The starting design is a nanobody set against PqqD, a peptide chaperone of pyrroloquinoline quinone biosynthesis from an unclassified Rhodospirillales bacterium.

Target: MNPALSEDGILVLPPWVRLRFDPVRGRHVLLAPERVLFPCPTAVAILERLGEGRRFGDLVETLAAEFDAPREVIARDVRAMMEDLLAQDFLTLRPSETVDG

Starting design: QVQLQESGGGLVQAGGSLRLSCAASGNLSSSNPRGWYRQAPGKERELVASIALFSFTNYADSVKGRFTISRDNAKNTVYLQMNSLKPEDTAVYYCAAPKGIAFDLSTEDEEDLAYWGQGTQVTVSS

Folding the sequences together gives this model.
């Protein structure tokens, strides 16, 4: 399942996925029931900005203010990473709430 | 299936230059990190240069200022420009990419590297 990721898509770790620090390895791990990923420090920083759910556009803006890299590079790489994690079920996309609500 | 193919190695005199290329085929995102490792006879393989998320680069101290890693997203190809070559740079150079965009190629942990090229020989004569 590969949903299109819009600026308004809300990204969140599903309840069966956890980001944890592994003191034995001295690095963070992204845990799921039958799968483990070893994110790099930049990927950890990105995942930590998700909280209880984060709009893709807001995530990109936050990272662009924090990292010394062009915004278009950040947006492209974050999109590719989020789409990869969505395809592997390490991430969930919720529809955004409309503004006229 | 992902394959990495290095090219551009050869024999060059000290002070000369070479450009290595690493073309990716198969289902590998152009945003996926890439790295160059090298191994001289009788030595352990070492990371030479990497390009990762947000196009951040990392270089071994021994090559800083002489080597430049870059990528061409349209060709899904990464380059290593090697200038001011020294005999100590003689090695087989390997291209590597992790199985996932989130992984880091700046570590010594080979378990994080999933795809490897076959290597290209660089020989620098004095």
């Amino acid at each position: 399942m590969n949903p299109a990721l819009s600026e308004d898509g809300i990204l969140v770790l599903p309840p069966w996925v956890r980001l944890r620090f592994d003191p034995v390895r001295g690095r963070h791990v992204l845990l799921a029931p039958e799968r483990v990923l070893f994110p790099c420090p930049t990927a950890v920083a990105i995942l930590e900005r998700l909280g209880e759910g984060r709009r893709f556009g807001d995530l990109v803006e936050t990272l662009a203010a924090e990292f010394d890299a062009p915004r278009e590079v950040i947006a492209r790489d974050v999109r590719a990473m989020m789409e990869d994690l969505l395809a592997q079920d390490f991430l969930t996309l919720r529809p955004s709430e409309t503004v006229d609500g | 299936q992902v394959q990495l193919q290095e090219s551009g190695g050869g024999l060059v005199q000290a002070g000369g230059s070479l450009r290595l290329s690493c073309a990716a085929s198969g289902n590998l995102s152009s945003s996926n990190p890439r790295g160059w490792y090298r191994q001289a006879p009788g030595k352990e393989r070492e990371l030479v240069a990497s390009i990762a998320l947000f196009s951040f680069t990392n270089y071994a101290d021994s090559v800083k200022g002489r080597f430049t890693i870059s990528r061409d997203n349209a060709k899904n190809t990464v380059y290593l420009q090697m200038n001011s070559l020294k005999p100590e740079d003689t090695a087989v150079y390997y291209c590597a990419a992790p199985k996932g965009i989130a992984f880091d190629l700046s570590t010594e942990d080979e378990e994080d590297l999933a795809y490897w090229g076959q290597g290209t020989q660089v020989t620098v004569s004095s």

All structures and binding outcomes here are computer predictions, not measurements. Numbering is sequential along each chain and follows no antibody scheme.

The binder's CDR2 lies against a largely helical surface, with L53 on target T42, A43 and D77, and F54 among mostly nonpolar side chains. Target D77 also forms a hydrogen bond with S31 of CDR1 and a salt bridge with framework R71. CDR3 extends from target A80 and M81 to L37, F38, C40 and R27. Each candidate is made from the best design so far, the incumbent, and compared with it.

The first candidate combines S31V and F54M. S31 hydrogen-bonds to target D77, while F54 touches target T42, I46, F67, I74, D77 and V78. Taken as a whole, the variant is predicted to bind much less tightly than the starting design. V31 rests on target R76 and D77 without the hydrogen bond, and M54 loses target T42, D77 and V78 as packing partners. Either the missing hydroxyl or the slimmer side chain could be responsible.

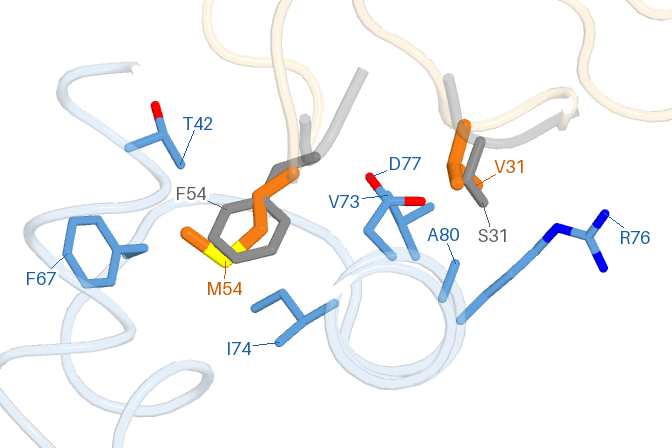
F54M and S31V near target T42, F67, I74, R76 and D77, with old side chains gray, new ones orange and target residues blue. Only one of the repeated predictions is pictured each time, with dashes for its possible hydrogen bonds; the description keeps to bonds found in a majority of the models.

Next come S55L, at a CDR2 serine that only grazes target V73, R76 and D77, and I101P, at a CDR3 residue lying on target A80 and M81. This pair is predicted to bind more tightly and becomes the incumbent. L55 settles on target V73, P101 adds target D84, and framework N73 meets target R76. Leucine plausibly suits the nonpolar valine, and proline may stiffen the loop, but their contributions are not separated.

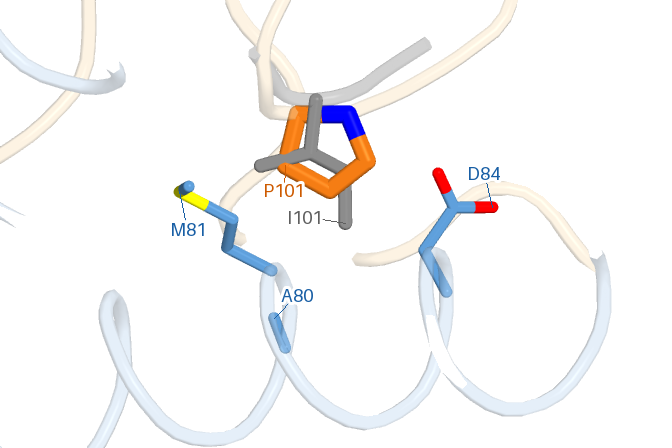
I101P beside target A80, M81 and D84.

F54Y adds a hydroxyl to the ring lying among target I46, F67, I74 and V78, and F103W enlarges the CDR3 residue on target L37. It seems from the model that this variant binds far less strongly than the incumbent. No reliable pose emerges, so crowding at either site is only a conjecture.

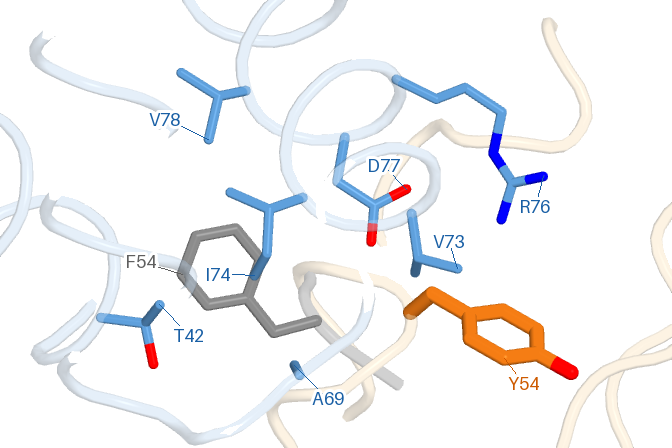
F54Y near target T42, V73, I74, D77 and V78.

Another candidate pairs F54Y, in that same nonpolar cluster, with L55V, which shortens the side chain on target V73. Together, the swaps are expected to weaken binding greatly. Again the model cannot place the binder with confidence. Suspicion falls on the shared tyrosine, whose hydroxyl may find neither room nor a polar partner.

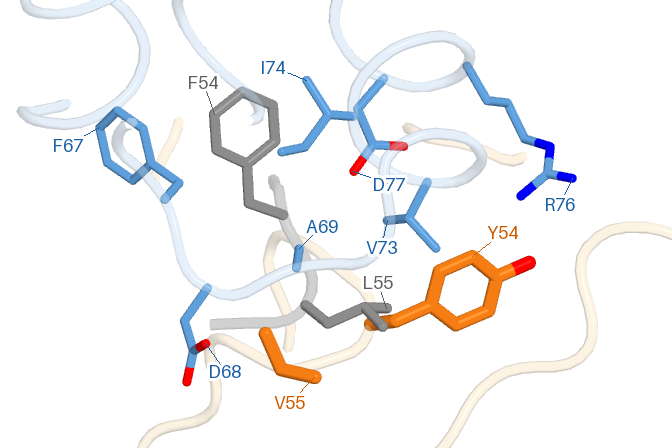
F54Y and L55V laid onto the earlier design's pose, near target F67, V73, I74 and D77.

A52G and F56I in CDR2 arrive with S106V in CDR3. Of the old residues, only F56 has a steady contact, with target F67. For this combination the prediction is tighter binding, and all three swaps carry forward. I56 touches target T42 as well as F67, G52 brushes target D77, and V106 makes no lasting contact. A branched side chain and a more flexible backbone may seat CDR2 better.

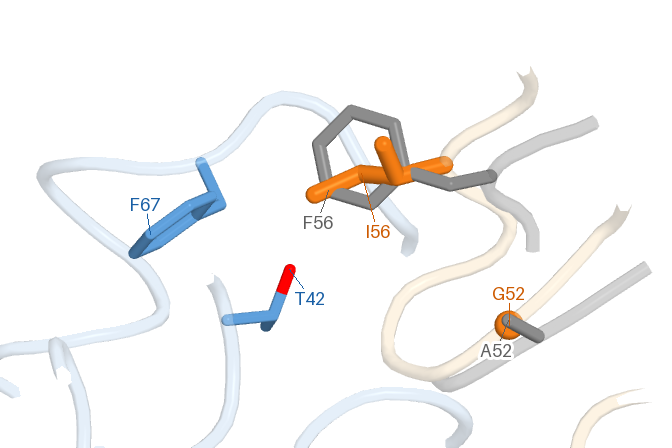
F56I and A52G near target T42 and F67.

F103V replaces the aromatic ring resting on target L37. The variant appears in the model to bind more strongly, and it becomes the incumbent. V103 touches the same leucine, so the contacts do not explain the gain. A compact side chain may simply be easier to accommodate.

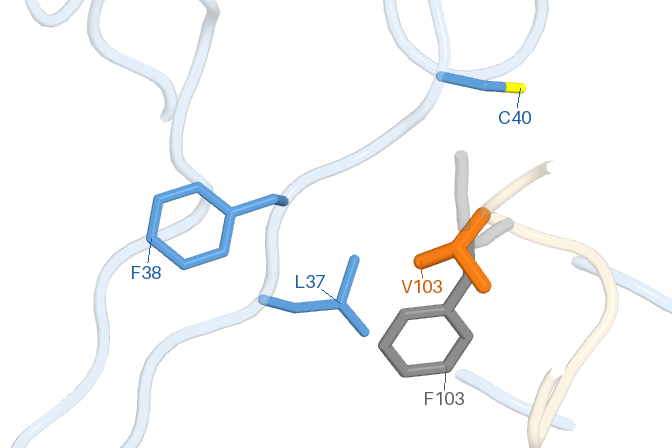
F103V beside target L37, F38 and C40.

G52R puts a long, charged side chain where glycine skims target D77. It comes with F54Y, at a ring that by now also reaches target L63. Taken together, these swaps are predicted to bind far less tightly, and no dependable pose results. Arginine may crowd the loop, although tyrosine 54 is common to all three candidates that lack a clear pose.

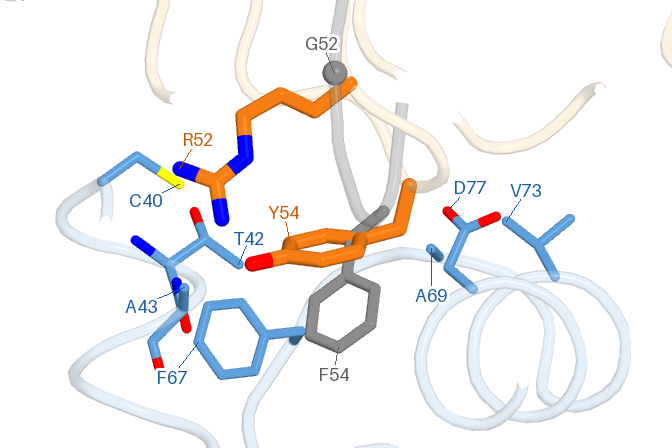
F54Y and G52R laid onto the earlier design's pose, near target C40, T42, F67 and D77.

Three CDR3 swaps follow: V103G, D104E and T107E. V103 touches target L37, D104 touches target C40, and T107 has a backbone hydrogen bond with target R27. Here the computed binding is about the same as the incumbent's, which stays. G103 leaves the leucine and E107 has no steady contact, while the longer E104 forms a salt bridge with target R27 and touches target C40 and P41. Gains and losses may cancel, or each may matter little.

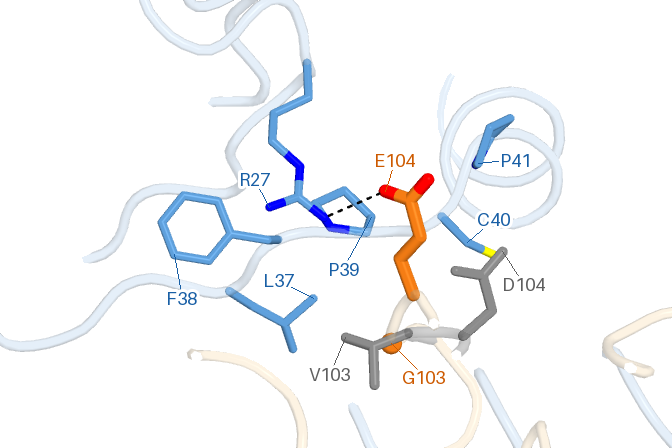
D104E and V103G near target R27, L37, C40 and P41.

L53E introduces a charge where leucine covers target T42, A43 and D77. A102Q lengthens a residue that touches target M81 and bonds backbone to backbone with target C40. The model suggests that this variant binds much less strongly. Q102 keeps the backbone bond, reaches target L37 and hydrogen-bonds to target D84, but E53 loses target T42 and A43. Placing glutamate against the acidic target D77 is a likely cost, though neither swap is isolated.

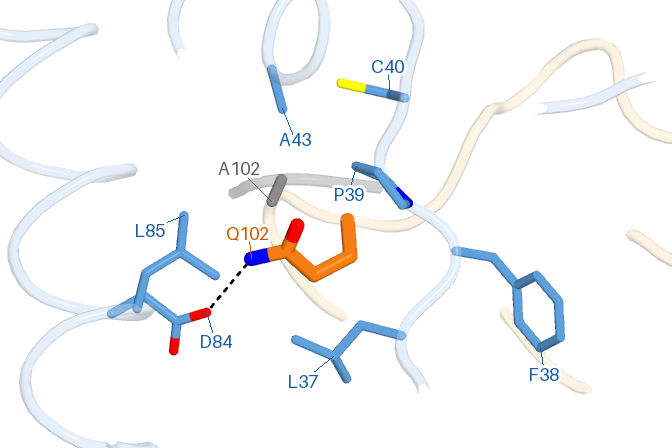
A102Q near target L37, C40, D84 and L85.

F54N exchanges the ring among target T42, I46, L63, F67, I74 and V78 for a small amide. Taken alone, it is predicted to make binding far weaker. N54 keeps the backbone hydrogen bond to target D77 but packs only against target F67 and I74, and binder L53, L55 and I56 each lose a contact. The phenyl ring probably both fills this hydrophobic pocket and positions its neighbors.

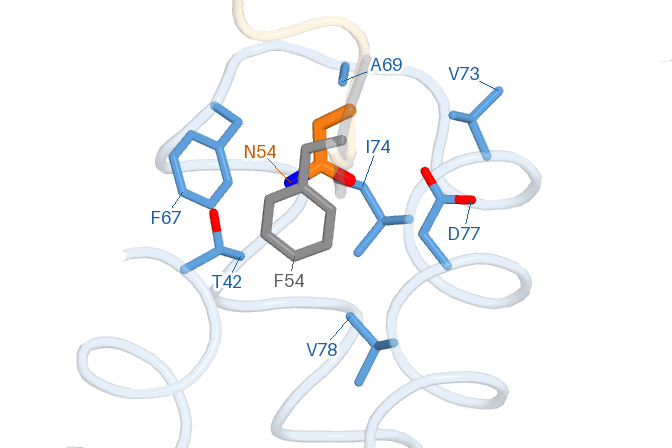
F54N near target T42, F67, I74, D77 and V78.

G52Y adds bulk at the glycine near target D77, while T107S trims the residue whose backbone bonds to target R27. For this pair, looser binding is predicted. Y52 reaches target C40, but I56 leaves target T42 and S107 loses the bond. The large ring may displace CDR2.

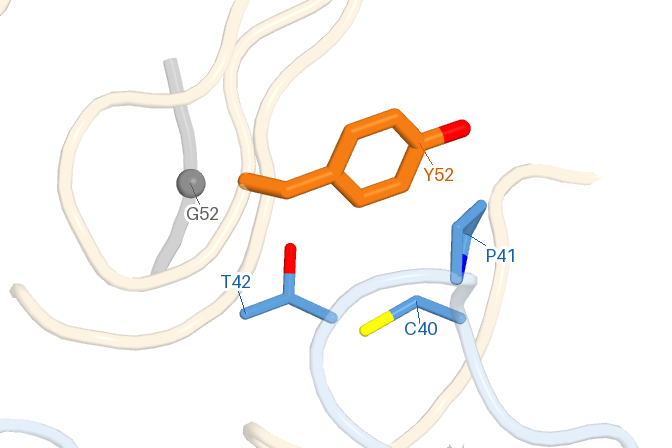
G52Y beside target C40, P41 and T42.

G100L, P101F and D104T alter CDR3 where G100 grazes target D84, P101 lies on target A80, M81 and D84, and D104 touches target C40. This variant seems, by computation, to bind less strongly than the incumbent. F101 and T104 retain the same partners, and L100 gains target L37 and Q88 while V103 loses L37. Replacing both glycine and proline may disturb the loop's shape.

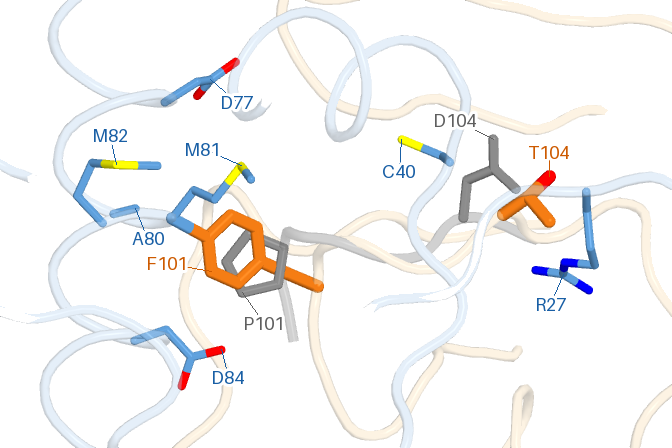
P101F and D104T near target C40, A80, M81 and D84.

S31E replaces the serine hydrogen-bonded to target D77, and T107I the threonine whose backbone bonds to target R27. Together they are expected to bind less tightly. Both bonds disappear, E31 rests on target R76, and binder R71 loses its salt bridge to target D77. Repulsion between the new glutamate and that aspartate is a plausible cause.

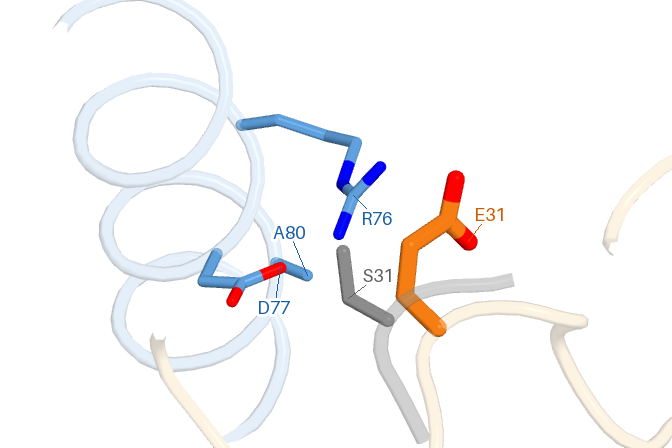
S31E beside target R76, D77 and A80.

A102W greatly enlarges the alanine that touches target M81 and bonds to the backbone of target C40. For this single swap, the predicted binding is looser. W102 keeps both contacts, adds target L30, L37, P39 and L85, and hydrogen-bonds to target D84. However, P101 loses target M81 and V103 loses target L37. Like glutamine before it, the larger residue may gain contacts at the expense of overall fit.

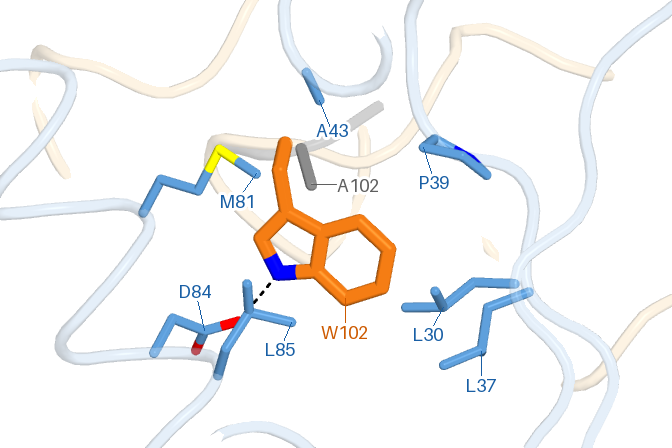
A102W among target L30, L37, P39, M81, D84 and L85.

L55N, N58S and V103G change the leucine on target V73, a CDR2 residue with no steady contact, and the valine on target L37. It appears from the model that this variant binds about as strongly as the incumbent, which is retained. N55 and G103 only skim the target, and S58 stays clear. The lost packing therefore seems dispensable, unless another effect offsets it.

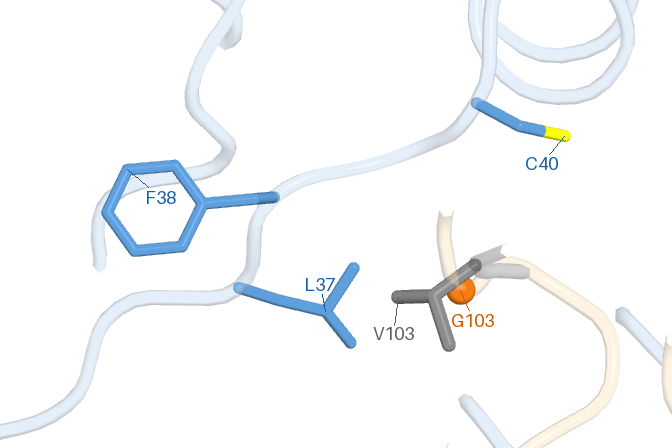
V103G near target L37, F38 and C40.

G52A restores the starting alanine where glycine lightly touches target D77. Taken alone, it is predicted to bind less tightly. A52 makes no steady contact, and the rest of the interface keeps its partners, so contacts explain little. A need for minimal bulk or for glycine's backbone freedom would fit this result, as well as those with arginine and tyrosine.

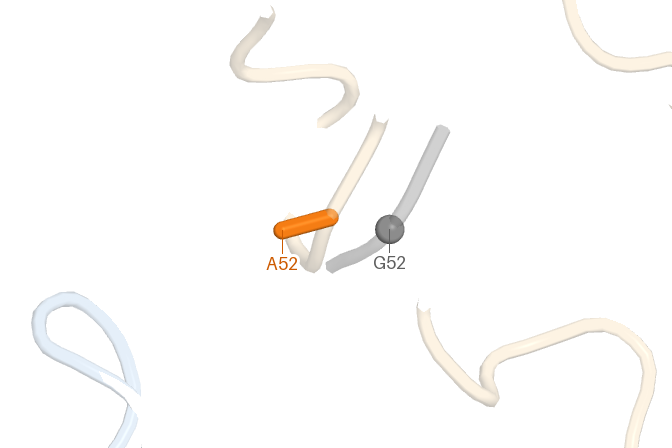
G52A, with no target residue close enough to be drawn.

S31P, G52A and I56M together replace the serine bonded to target D77, the glycine near it, and the isoleucine on target T42 and F67. For this combination, much looser binding is predicted. P31 touches target D77 and A80 without a hydrogen bond, and M56 loses target F67 and barely reaches T42. These losses probably add to the cost of alanine 52, despite new salt bridges from binder D104 and E110 to target R27.

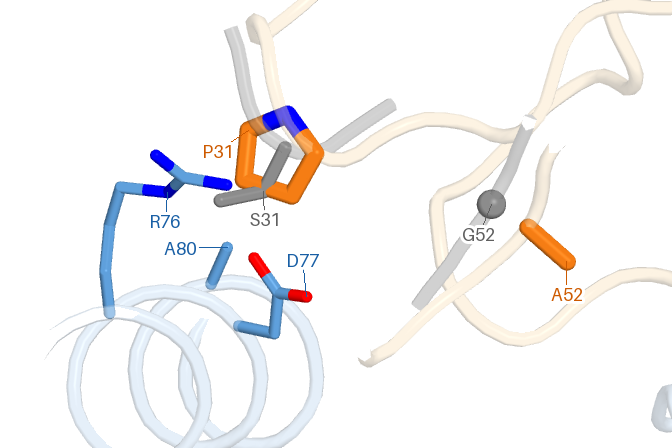
S31P and G52A, with target R76, D77 and A80.

The best design overall carries A52G, S55L, F56I, I101P, F103V and S106V. It has a confidently modelled interface and is predicted to bind far more strongly than the starting design.

Final design: QVQLQESGGGLVQAGGSLRLSCAASGNLSSSNPRGWYRQAPGKERELVASIGLFLITNYADSVKGRFTISRDNAKNTVYLQMNSLKPEDTAVYYCAAPKGPAVDLVTEDEEDLAYWGQGTQVTVSS

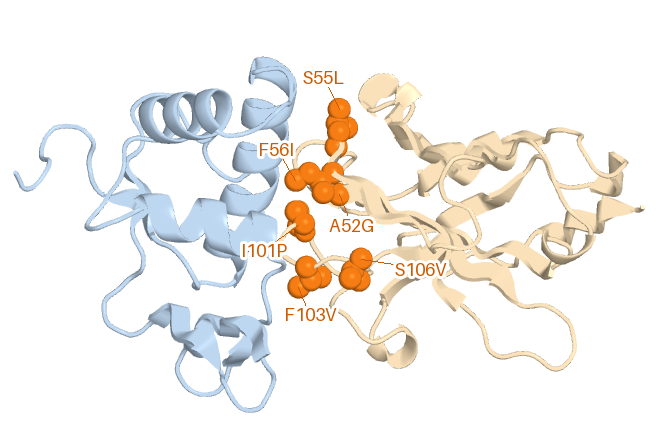
The final complex, with the target pale blue, the binder pale orange and side chains that differ from the start as orange spheres.

The predictions favor a binder anchored by F54 in the hydrophobic pocket of target I46, L63, F67, I74 and V78. Every candidate with methionine, tyrosine or asparagine there fares far worse, although only asparagine is tested alone. Around this anchor they favor glycine at binder position 52 and, less certainly, aliphatic side chains at 53 and 56, while 55 appears more tolerant. Target D77 seems best served by the small hydroxyl of binder S31 and the positive charge of R71, and acidic residues at 31 or 53 look worth avoiding.

In CDR3, the predictions favor compact residues: proline at 101 against target A80, M81 and D84, alanine at 102 with its backbone bonded to target C40, and valine rather than phenylalanine at 103. Added bulk at binder positions 52 and 100 to 103 brings no predicted gain even when it makes new contacts, and neither do the candidates with extra salt bridges to target R27.